The target was the protein with UniProt accession P30636, and the binder was a nanobody (VHH). The site lay toward the target's C-terminus, on a run of strands and loops with both charged and hydrophobic side chains. None of these nanobodies was made or assayed, and all structures and binding effects are predictions.

Target sequence: MSKKLKPFEILEDSCASVCIWLNGEPTAISNRAENLWNKAKYRVATDGAVNEILKRKSFVEWPHIICGDFDSINKQIDTKNAKVVHLPDQDYTDLSKSVQWCLEQKTLTSWEFENIVVLGGLNGRFDHTMSTLSSLIRFVDSQTPVIVLDSRNLVLAVPTGDSNLDVNLEMTTKMCGIIPIVQKETIVSSIGLKYEMENLALEFGKLISTSNEVTTSQVFLKSSSSLIFSIELENWVYKLDSL

Starting nanobody: EVQLVESGGGLVQPGRSLTLSCAASGFTFSDYYYGWYRQAPGKQRELVAAILERGRLSNDSVRGRFTISRDNAKNSIYLQMNSLRPEDTALYYCARYTGSTWQSEGFDYWGQGTQVTVSS

Predicted structure:
């Protein structure tokens, strides 16, 4: 039984997505990310993201939902017409709580969407990036895919077992990584990568697959544990200070 | 002193086969893992195949045609190359694996290389 993964669907006009804007670094949000936000069926901002959205008010739509624990919102914030959702559980990250809340809306409020897209989880404090990866693994078996995106990267979790990954070759440089972040040996086989794996043992701290390359629009992965798959987007641009 | 010495290269017609050998000395052979790399003129060195602690890697361009193997009793690594093509023309290197990546940084010792030329 092979899982079909279609992470590039979030970039298509017909895809109904929830877009979550995390409190990330300002330089992580690209024109692509702004367009994804604006076209999203449901726009969810964490409380820490509101100021960044305000700075971009000429380019981005106002959120439908502002959520968080509100410890970072001690000042009065004009939420306008956005619904405010209090997510006070201190045992979970903002990303995990936001994703879980969105998934619950399918049964509680009749929300209809095909994907959850996350902006702002891959930069800034490094421990937050690691937390983003942990959350992707936590939700790897969700019927609704969770995809994290910044200006350069598209990142998702790949479940245990057989997966077929659809890749839009026009939207990627094809450079990719297969990262065994689960804390155990992970046996991987692949079809559709420049460096094919045949029952290869990967393990964080031992061997990981970086600087690999997608060679087909259909990538098969067989894995004994969940993986992080990352792929570099075409036409990415960011400026380094003084470079 | 660690040595890896490749042999078995040569001039060969398209569609034919060659076997490359790599003789290792100066260390305990069975404690390590190995790969074959190649470098064509004007191109970057690329991994061809590796045989690691568990599993194998192969370059997609040679999958199904090239097979890496090892013989601990002879302290040797082999690359069986079948159905050779002109684009396989390159200098082929044997390398010893000690790192956490199949990039060249994961290999600490390299042979001098053996030339394979495929032309009619």
């Amino acid at each position: 039984m092979s899982k079909k993964l279609k992470p590039f669907e979030i970039l298509e006009d017909s895809c109904a997505s929830v877009c979550i804007w995390l409190n990330g670094e300002p330089t992580a949000i690209s024109n692509r990310a702004e367009n994804l936000w604006n076209k999203a069926k449901y726009r969810v901002a964490t409380d820490g993201a509101v100021n960044e959205i305000l700075k971009r008010k000429s380019f981005v739509e106002w959120p439908h939902i502002i959520c968080g624990d509100f410890d970072s919102i001690n000042k009065q914030i004009d939420t306008k017409n956005a619904k405010v959702v209090h997510l006070p559980d201190q045992d979970y990250t903002d990303l995990s709580k936001s994703v879980q809340w969105c998934l619950e809306q399918k049964t509680l409020t009749s929300w209809e969407f095909e994907n959850i897209v996350v902006l702002g989880g891959l930069n800034g404090r490094f421990d937050h990036t690691m937390s983003t990866l942990s959350s992707l693994i936590r939700f790897v078996d969700s019927q609704t895919p969770v995809i994290v995106l910044d200006s350069r990267n598209l990142v998702l979790a790949v479940p245990t077992g057989d997966s077929n990954l659809d890749v839009n070759l026009e939207m990627t440089t094809k450079m990719c990584g297969i990262i065994p972040i689960v804390q155990k040996e992970t046996i991987v086989s692949s079809i559709g990568l420049k460096y094919e794996m045949e029952n290869l043992a990967l393990e964080f701290g031992k061997l990981i697959s970086t600087s690999n390359e997608v060679t087909t629009s259909q990538v098969f992965l067989k894995s004994s544990s969940s993986l992080i798959f990352s792929i570099e987007l075409e036409n990415w641009v960011y400026k380094l200070d003084s470079l | 002193e660690v040595q890896l010495v490749e042999s078995g290269g040569g001039l060969v017609q398209p569609g034919r086969s060659l076997t490359l050998s790599c003789a290792a000395s100066g260390f305990t052979f069975s404690d390590y893992y190995y790969g074959w790399y190649r470098q064509a003129p004007g191109k970057q060195r690329e991994l061809v195949a590796a045989i690691l602690e568990r599993g194998r890697l192969s370059n997609d361009s040679v999958r199904g045609r090239f097979t890496i193997s090892r013989d601990n009793a002879k302290n040797s690594i082999y690359l069986q190359m079948n159905s050779l093509r002109p684009e396989d023309t390159a200098l082929y290197y044997c390398a010893r694996y000690t790192g956490s990546t199949w990039q060249s940084e994961g290999f600490d010792y390299w042979g001098q290389g053996t030339q394979v030329t495929v032309s009619s």

Numbering is sequential along each chain and follows no antibody scheme. At the start, binder residues Arg54, Arg56 and Ser58 in CDR2 and Asp60 in the framework formed backbone hydrogen bonds with target Ala201, Glu198, Glu196 and Lys194, respectively, much as neighboring strands do in a sheet. Binder Leu47, Leu52, Leu57 and Trp102 rested on a patch that included target Tyr195, Leu200 and Leu207. Each variant was built from and compared with the working design, meaning the best one so far.

The first design carried R56F+N59Q in CDR2. Arg56 had been bonded through its backbone to target Glu198, while Asn59 only grazed target Lys194 and Tyr195. The design ranked far lower than the start, and no reliable bound arrangement emerged. An aromatic ring may have suited the acidic surroundings poorly, but the effects of the two mutations could not be separated.

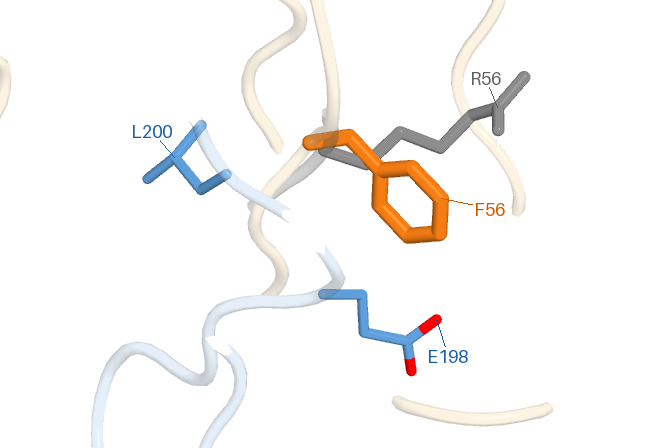
R56F is shown near target Glu198 and Leu200, with the old side chain in gray, the new one in orange and target residues in blue. Only one of the repeated predictions is pictured each time, with dashes for its possible hydrogen bonds; the discussion ignores those that don't recur across predictions.

G55A added a methyl group to a CDR2 glycine that lay lightly against target Glu198, Asn199 and Leu200. Predicted affinity decreased sharply, and the nanobody could not be placed with confidence. Glycine adopts backbone angles that are costly for other residues and fits where a side chain cannot, so either property may have mattered here.

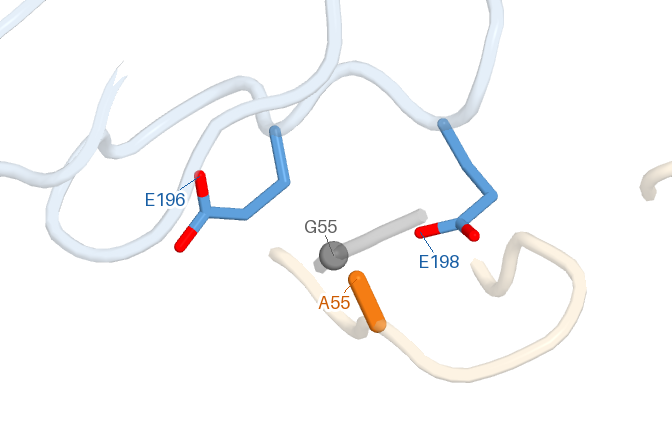
G55A is shown near target Glu196 and Glu198, with the old binder superimposed on the new pose.

Next came R54N+L57I, also in CDR2. Besides its backbone bond, Arg54 had formed a salt bridge with target Glu185 and touched Ile187 and Ala201; binder Leu57 had rested on target Tyr195 and Leu200. The design ranked about level with the start and was not kept. Asn54 retained the backbone bond and hydrogen-bonded to Glu185, Ile57 met the same partners as leucine, and binder Arg63 gained contact with target Ile191. The replacements apparently did comparable work.

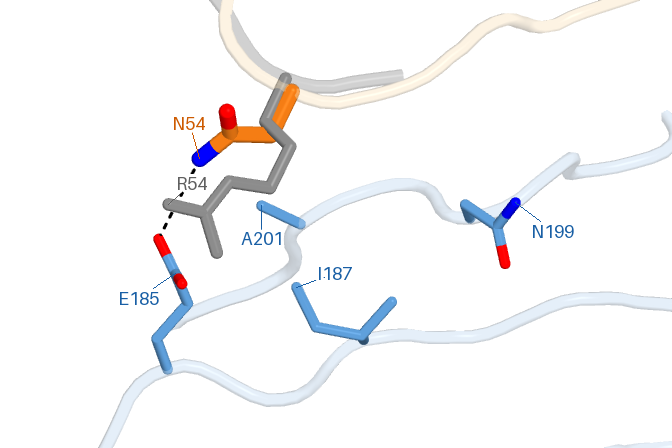
R54N is shown with target Glu185, Ile187, Asn199 and Ala201.

R54M+S100L replaced the same arginine together with CDR3 Ser100, which had touched target Lys206. This design ranked lower. Met54 kept its contacts with target Ala201 but not with Glu185 or Ile187, Leu100 lay against target Gly205 and Lys206, and binder Leu57 lost target Leu200. Giving up a polar interaction with Glu185 was one plausible cost, although the larger residue at 100 could also have been responsible.

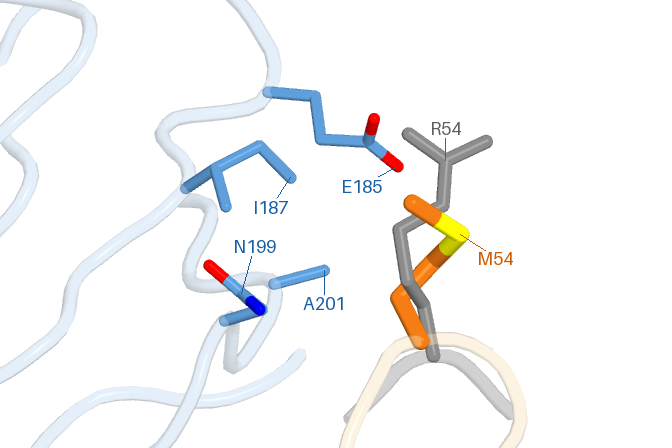
R54M is shown among target Glu185, Ile187, Asn199 and Ala201.

G55S put a small polar side chain on the glycine beside target residues 198 to 200. The result ranked far below the start, with no dependable binding geometry. Since alanine and serine fared alike, the likely problem was having any side chain at this position.

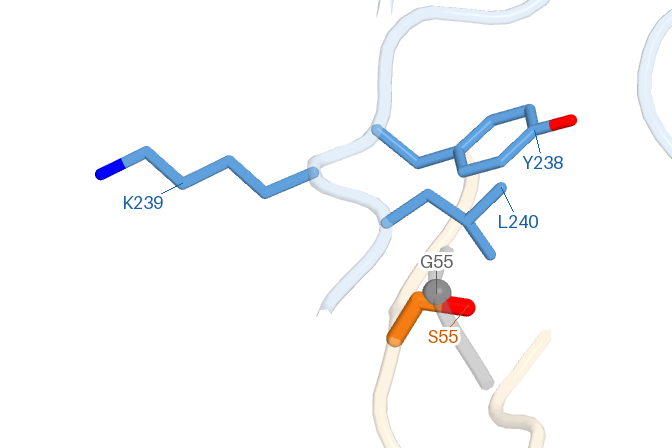
G55S is shown with target Tyr238, Lys239 and Leu240, with the old binder overlaid on the new pose.

R54K+R56K exchanged the arginines facing target Glu185 and Glu198 for lysines. Predicted affinity increased, and this became the working design. Both backbone bonds survived. Lys54 kept the salt bridge and also nestled against Glu185, while Lys56 leaned on Glu198. Lysine preserves the positive charge in a smaller end group, which may have fitted this acidic edge better, though neither mutation was tried alone.

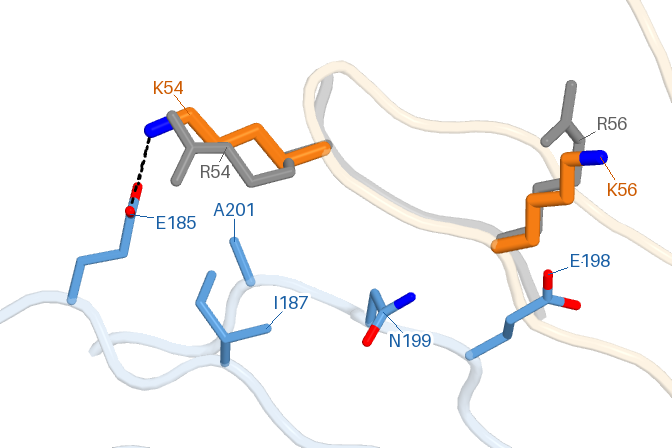
R54K+R56K is shown with target Glu185, Ile187, Glu198, Asn199 and Ala201.

T101Y enlarged a CDR3 threonine that had scarcely reached target Leu207. The design ranked slightly lower and was set aside. Tyr101 settled on target Tyr195, but binder Leu57 traded Tyr195 for Met197, and binder Trp102 lost Leu207 while gaining Thr210. The new ring seemed to win its contact at the expense of existing packing.

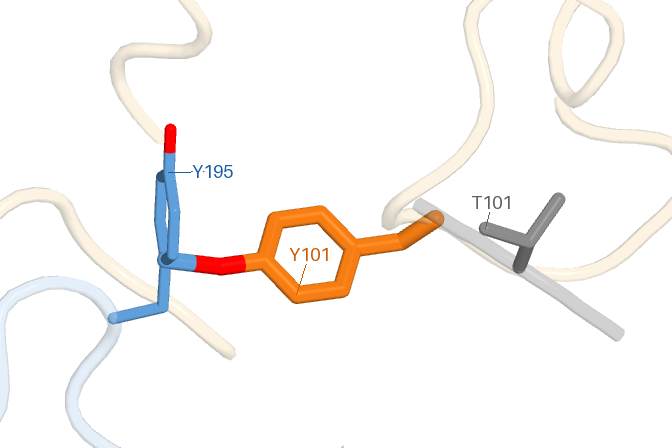
T101Y is shown beside target Tyr195.

L52W placed a large aromatic group in CDR2, where leucine had touched target Leu200. Predicted affinity was essentially unchanged, so the working design stood. Trp52 spanned target Leu200 and Leu207, and new backbone bonds joined binder Gly55 to target Asn199 and binder Ser100 to target Ile208. However, binder Trp102 gave up Leu207 and picked up Met197. Competition between the tryptophans for Leu207 may have offset the gains.

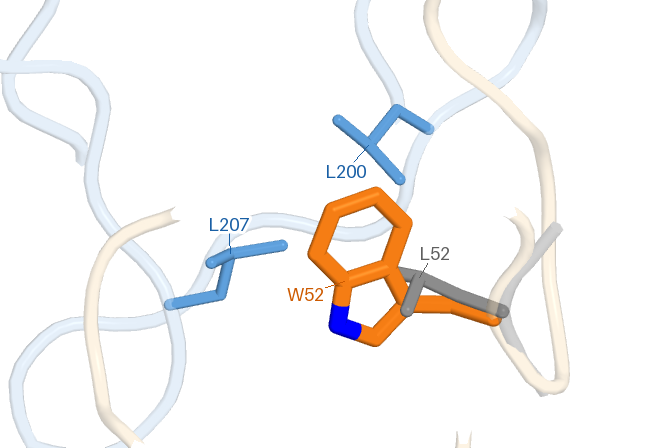
L52W is shown with target Leu200 and Leu207.

L52Y offered tyrosine in place of that same leucine on target Leu200. It ranked slightly higher and was carried forward. Tyr52 reached both Leu200 and Leu207 without displacing other contacts. A single ring was probably large enough to bridge the two leucines without crowding its neighbors.

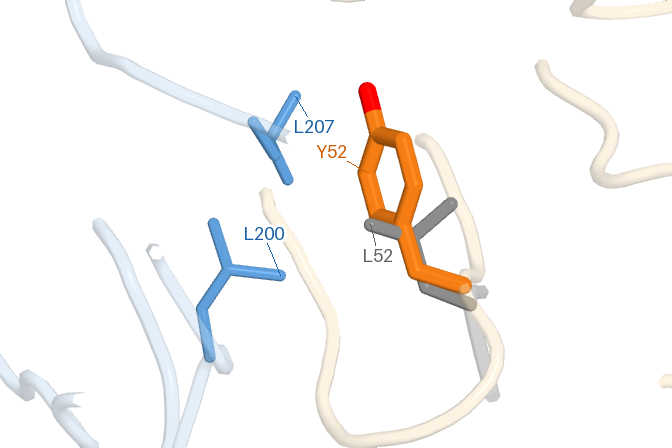
L52Y is shown with target Leu200 and Leu207.

Y52L+W102E returned that bridging tyrosine to leucine and made an acid of CDR3 Trp102, which had been lying on target Leu207 and Ser209. A large decrease in predicted affinity followed. Leu52 reached only Leu200, Glu102 hydrogen-bonded to target Thr210 without replacing the tryptophan's packing, and binder Leu57 lost target Tyr195. New contacts, including a salt bridge from binder Glu46 to target Lys194, did not compensate. Because leucine and tyrosine at 52 had differed only slightly, the likelier main cause was exchanging an indole for a charge beside a hydrophobic patch.

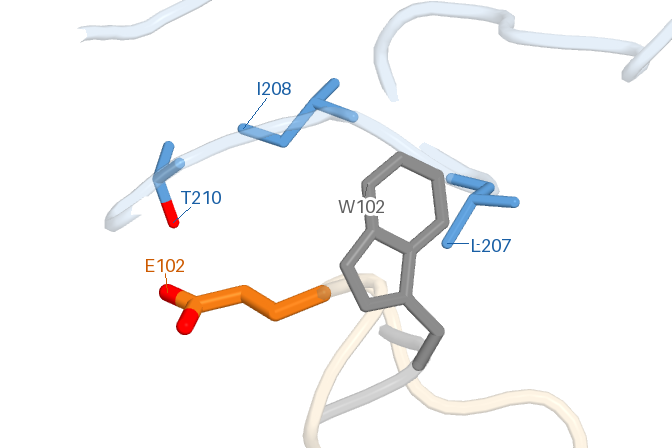
W102E is shown with target Leu207, Ile208 and Thr210, with the old binder superimposed on the new pose.

K56N+S58I altered two CDR2 residues whose backbones were bonded to target Glu198 and Glu196. The ranking hardly moved, and the pair was not adopted. Both bonds persisted and Ile58 touched Glu198, with further contacts appearing at target Met197, Ser211 and Asn212. These positions probably tolerated the exchange because they worked largely through the main chain.

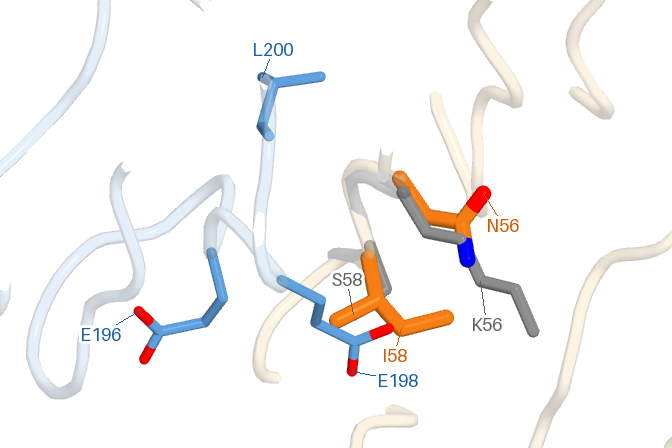
K56N+S58I is shown with target Glu196, Glu198 and Leu200.

Y52Q+S58H replaced the tyrosine on target Leu200 and Leu207 and the serine paired with target Glu196. This design ranked about equal to the working design, which was retained. His58 kept the backbone bond. Gln52 held Leu200, lost Leu207 and hydrogen-bonded to the backbone of target Ala201, while binder Lys54 lost its own bond to Ala201 and its salt bridge. Binder Asn59, Tyr97 and Thr101 gained contacts with target Tyr195, Leu207 and Ile208, respectively, so gains and losses may have balanced.

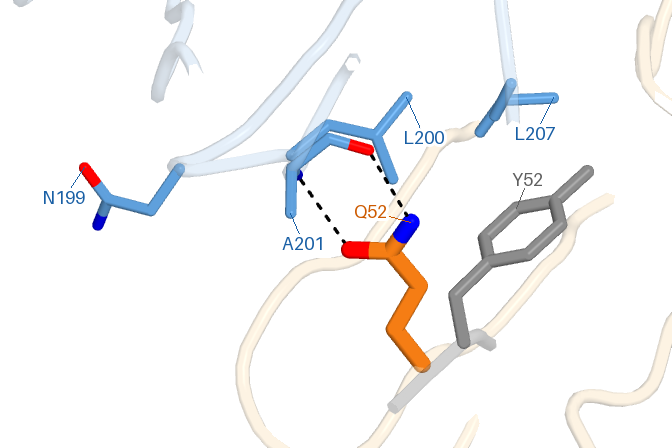
Y52Q is shown with target Asn199, Leu200, Ala201 and Leu207.

S58Y+N59V changed the serine opposite target Glu196 and the asparagine that brushed target Lys194 and Tyr195. Predicted affinity increased slightly, and both mutations entered the working design. Tyr58 preserved the backbone bond, and Val59 sat against Lys194 and Tyr195. Valine's nonpolar surface may have helped, as may the preference of both new residues for strands, but the gain could be assigned only to the pair.

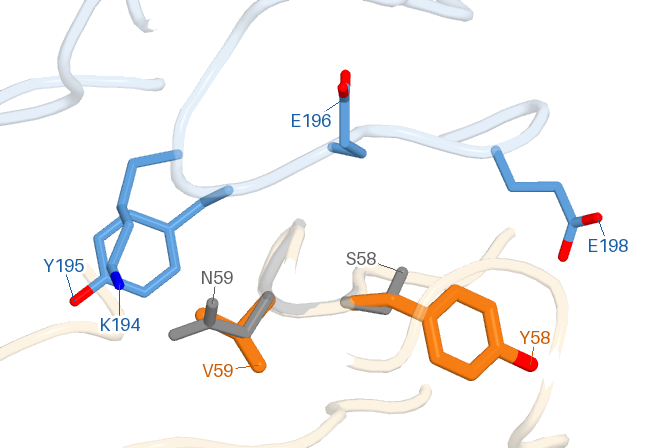
S58Y+N59V is shown with target Lys194, Tyr195, Glu196 and Glu198.

Q103A shortened a CDR3 glutamine that had hydrogen-bonded to the backbone of target Thr210. The design ranked higher and was kept. Ala103 had no lasting contact with the target, but binder Ser100 now touched target Lys206 and bonded to its backbone, and binder Leu57 reached target Met197. The contacts at 103 did not explain the gain; possibly the smaller residue let the loop settle more favorably.

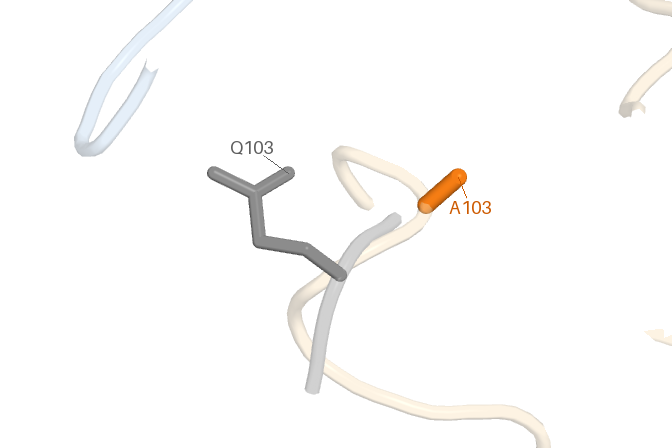
Q103A is shown with the old binder overlaid on the new pose and no target residue near enough to draw.

The best design overall carried L52Y+R54K+R56K+S58Y+N59V+Q103A. It ranked far higher than the start, and its interface was predicted with confidence.

Final nanobody: EVQLVESGGGLVQPGRSLTLSCAASGFTFSDYYYGWYRQAPGKQRELVAAIYEKGKLYVDSVRGRFTISRDNAKNSIYLQMNSLRPEDTALYYCARYTGSTWASEGFDYWGQGTQVTVSS

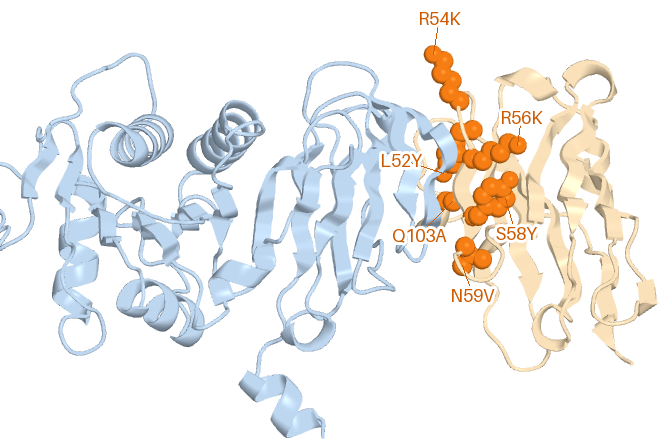
The whole final complex is shown with the target in pale blue, the binder in pale orange and the side chains that differ from the start as orange spheres.

For this target, the predictions favored a binder whose backbone at 54, 56, 58 and 60 paired with the target stretch from Lys194 to Ala201, with glycine at 55. Lysines at 54 and 56 suited target Glu185 and Glu198, although designs with asparagine at either position held level. The hydrophobic patch of target Tyr195, Met197, Leu200 and Leu207 was best served by binder Leu47, Tyr52, Leu57 and Trp102. Tyrosine and valine together at 58 and 59 were mildly preferred, and alanine was favored over glutamine at 103.

The predictions argued most strongly against a side chain at 55, an acid in place of Trp102, and the combination R56F+N59Q. They also disfavored R54M+S100L and, slightly, tyrosine at 101. Added bulk tended to help only where the existing packing stayed intact.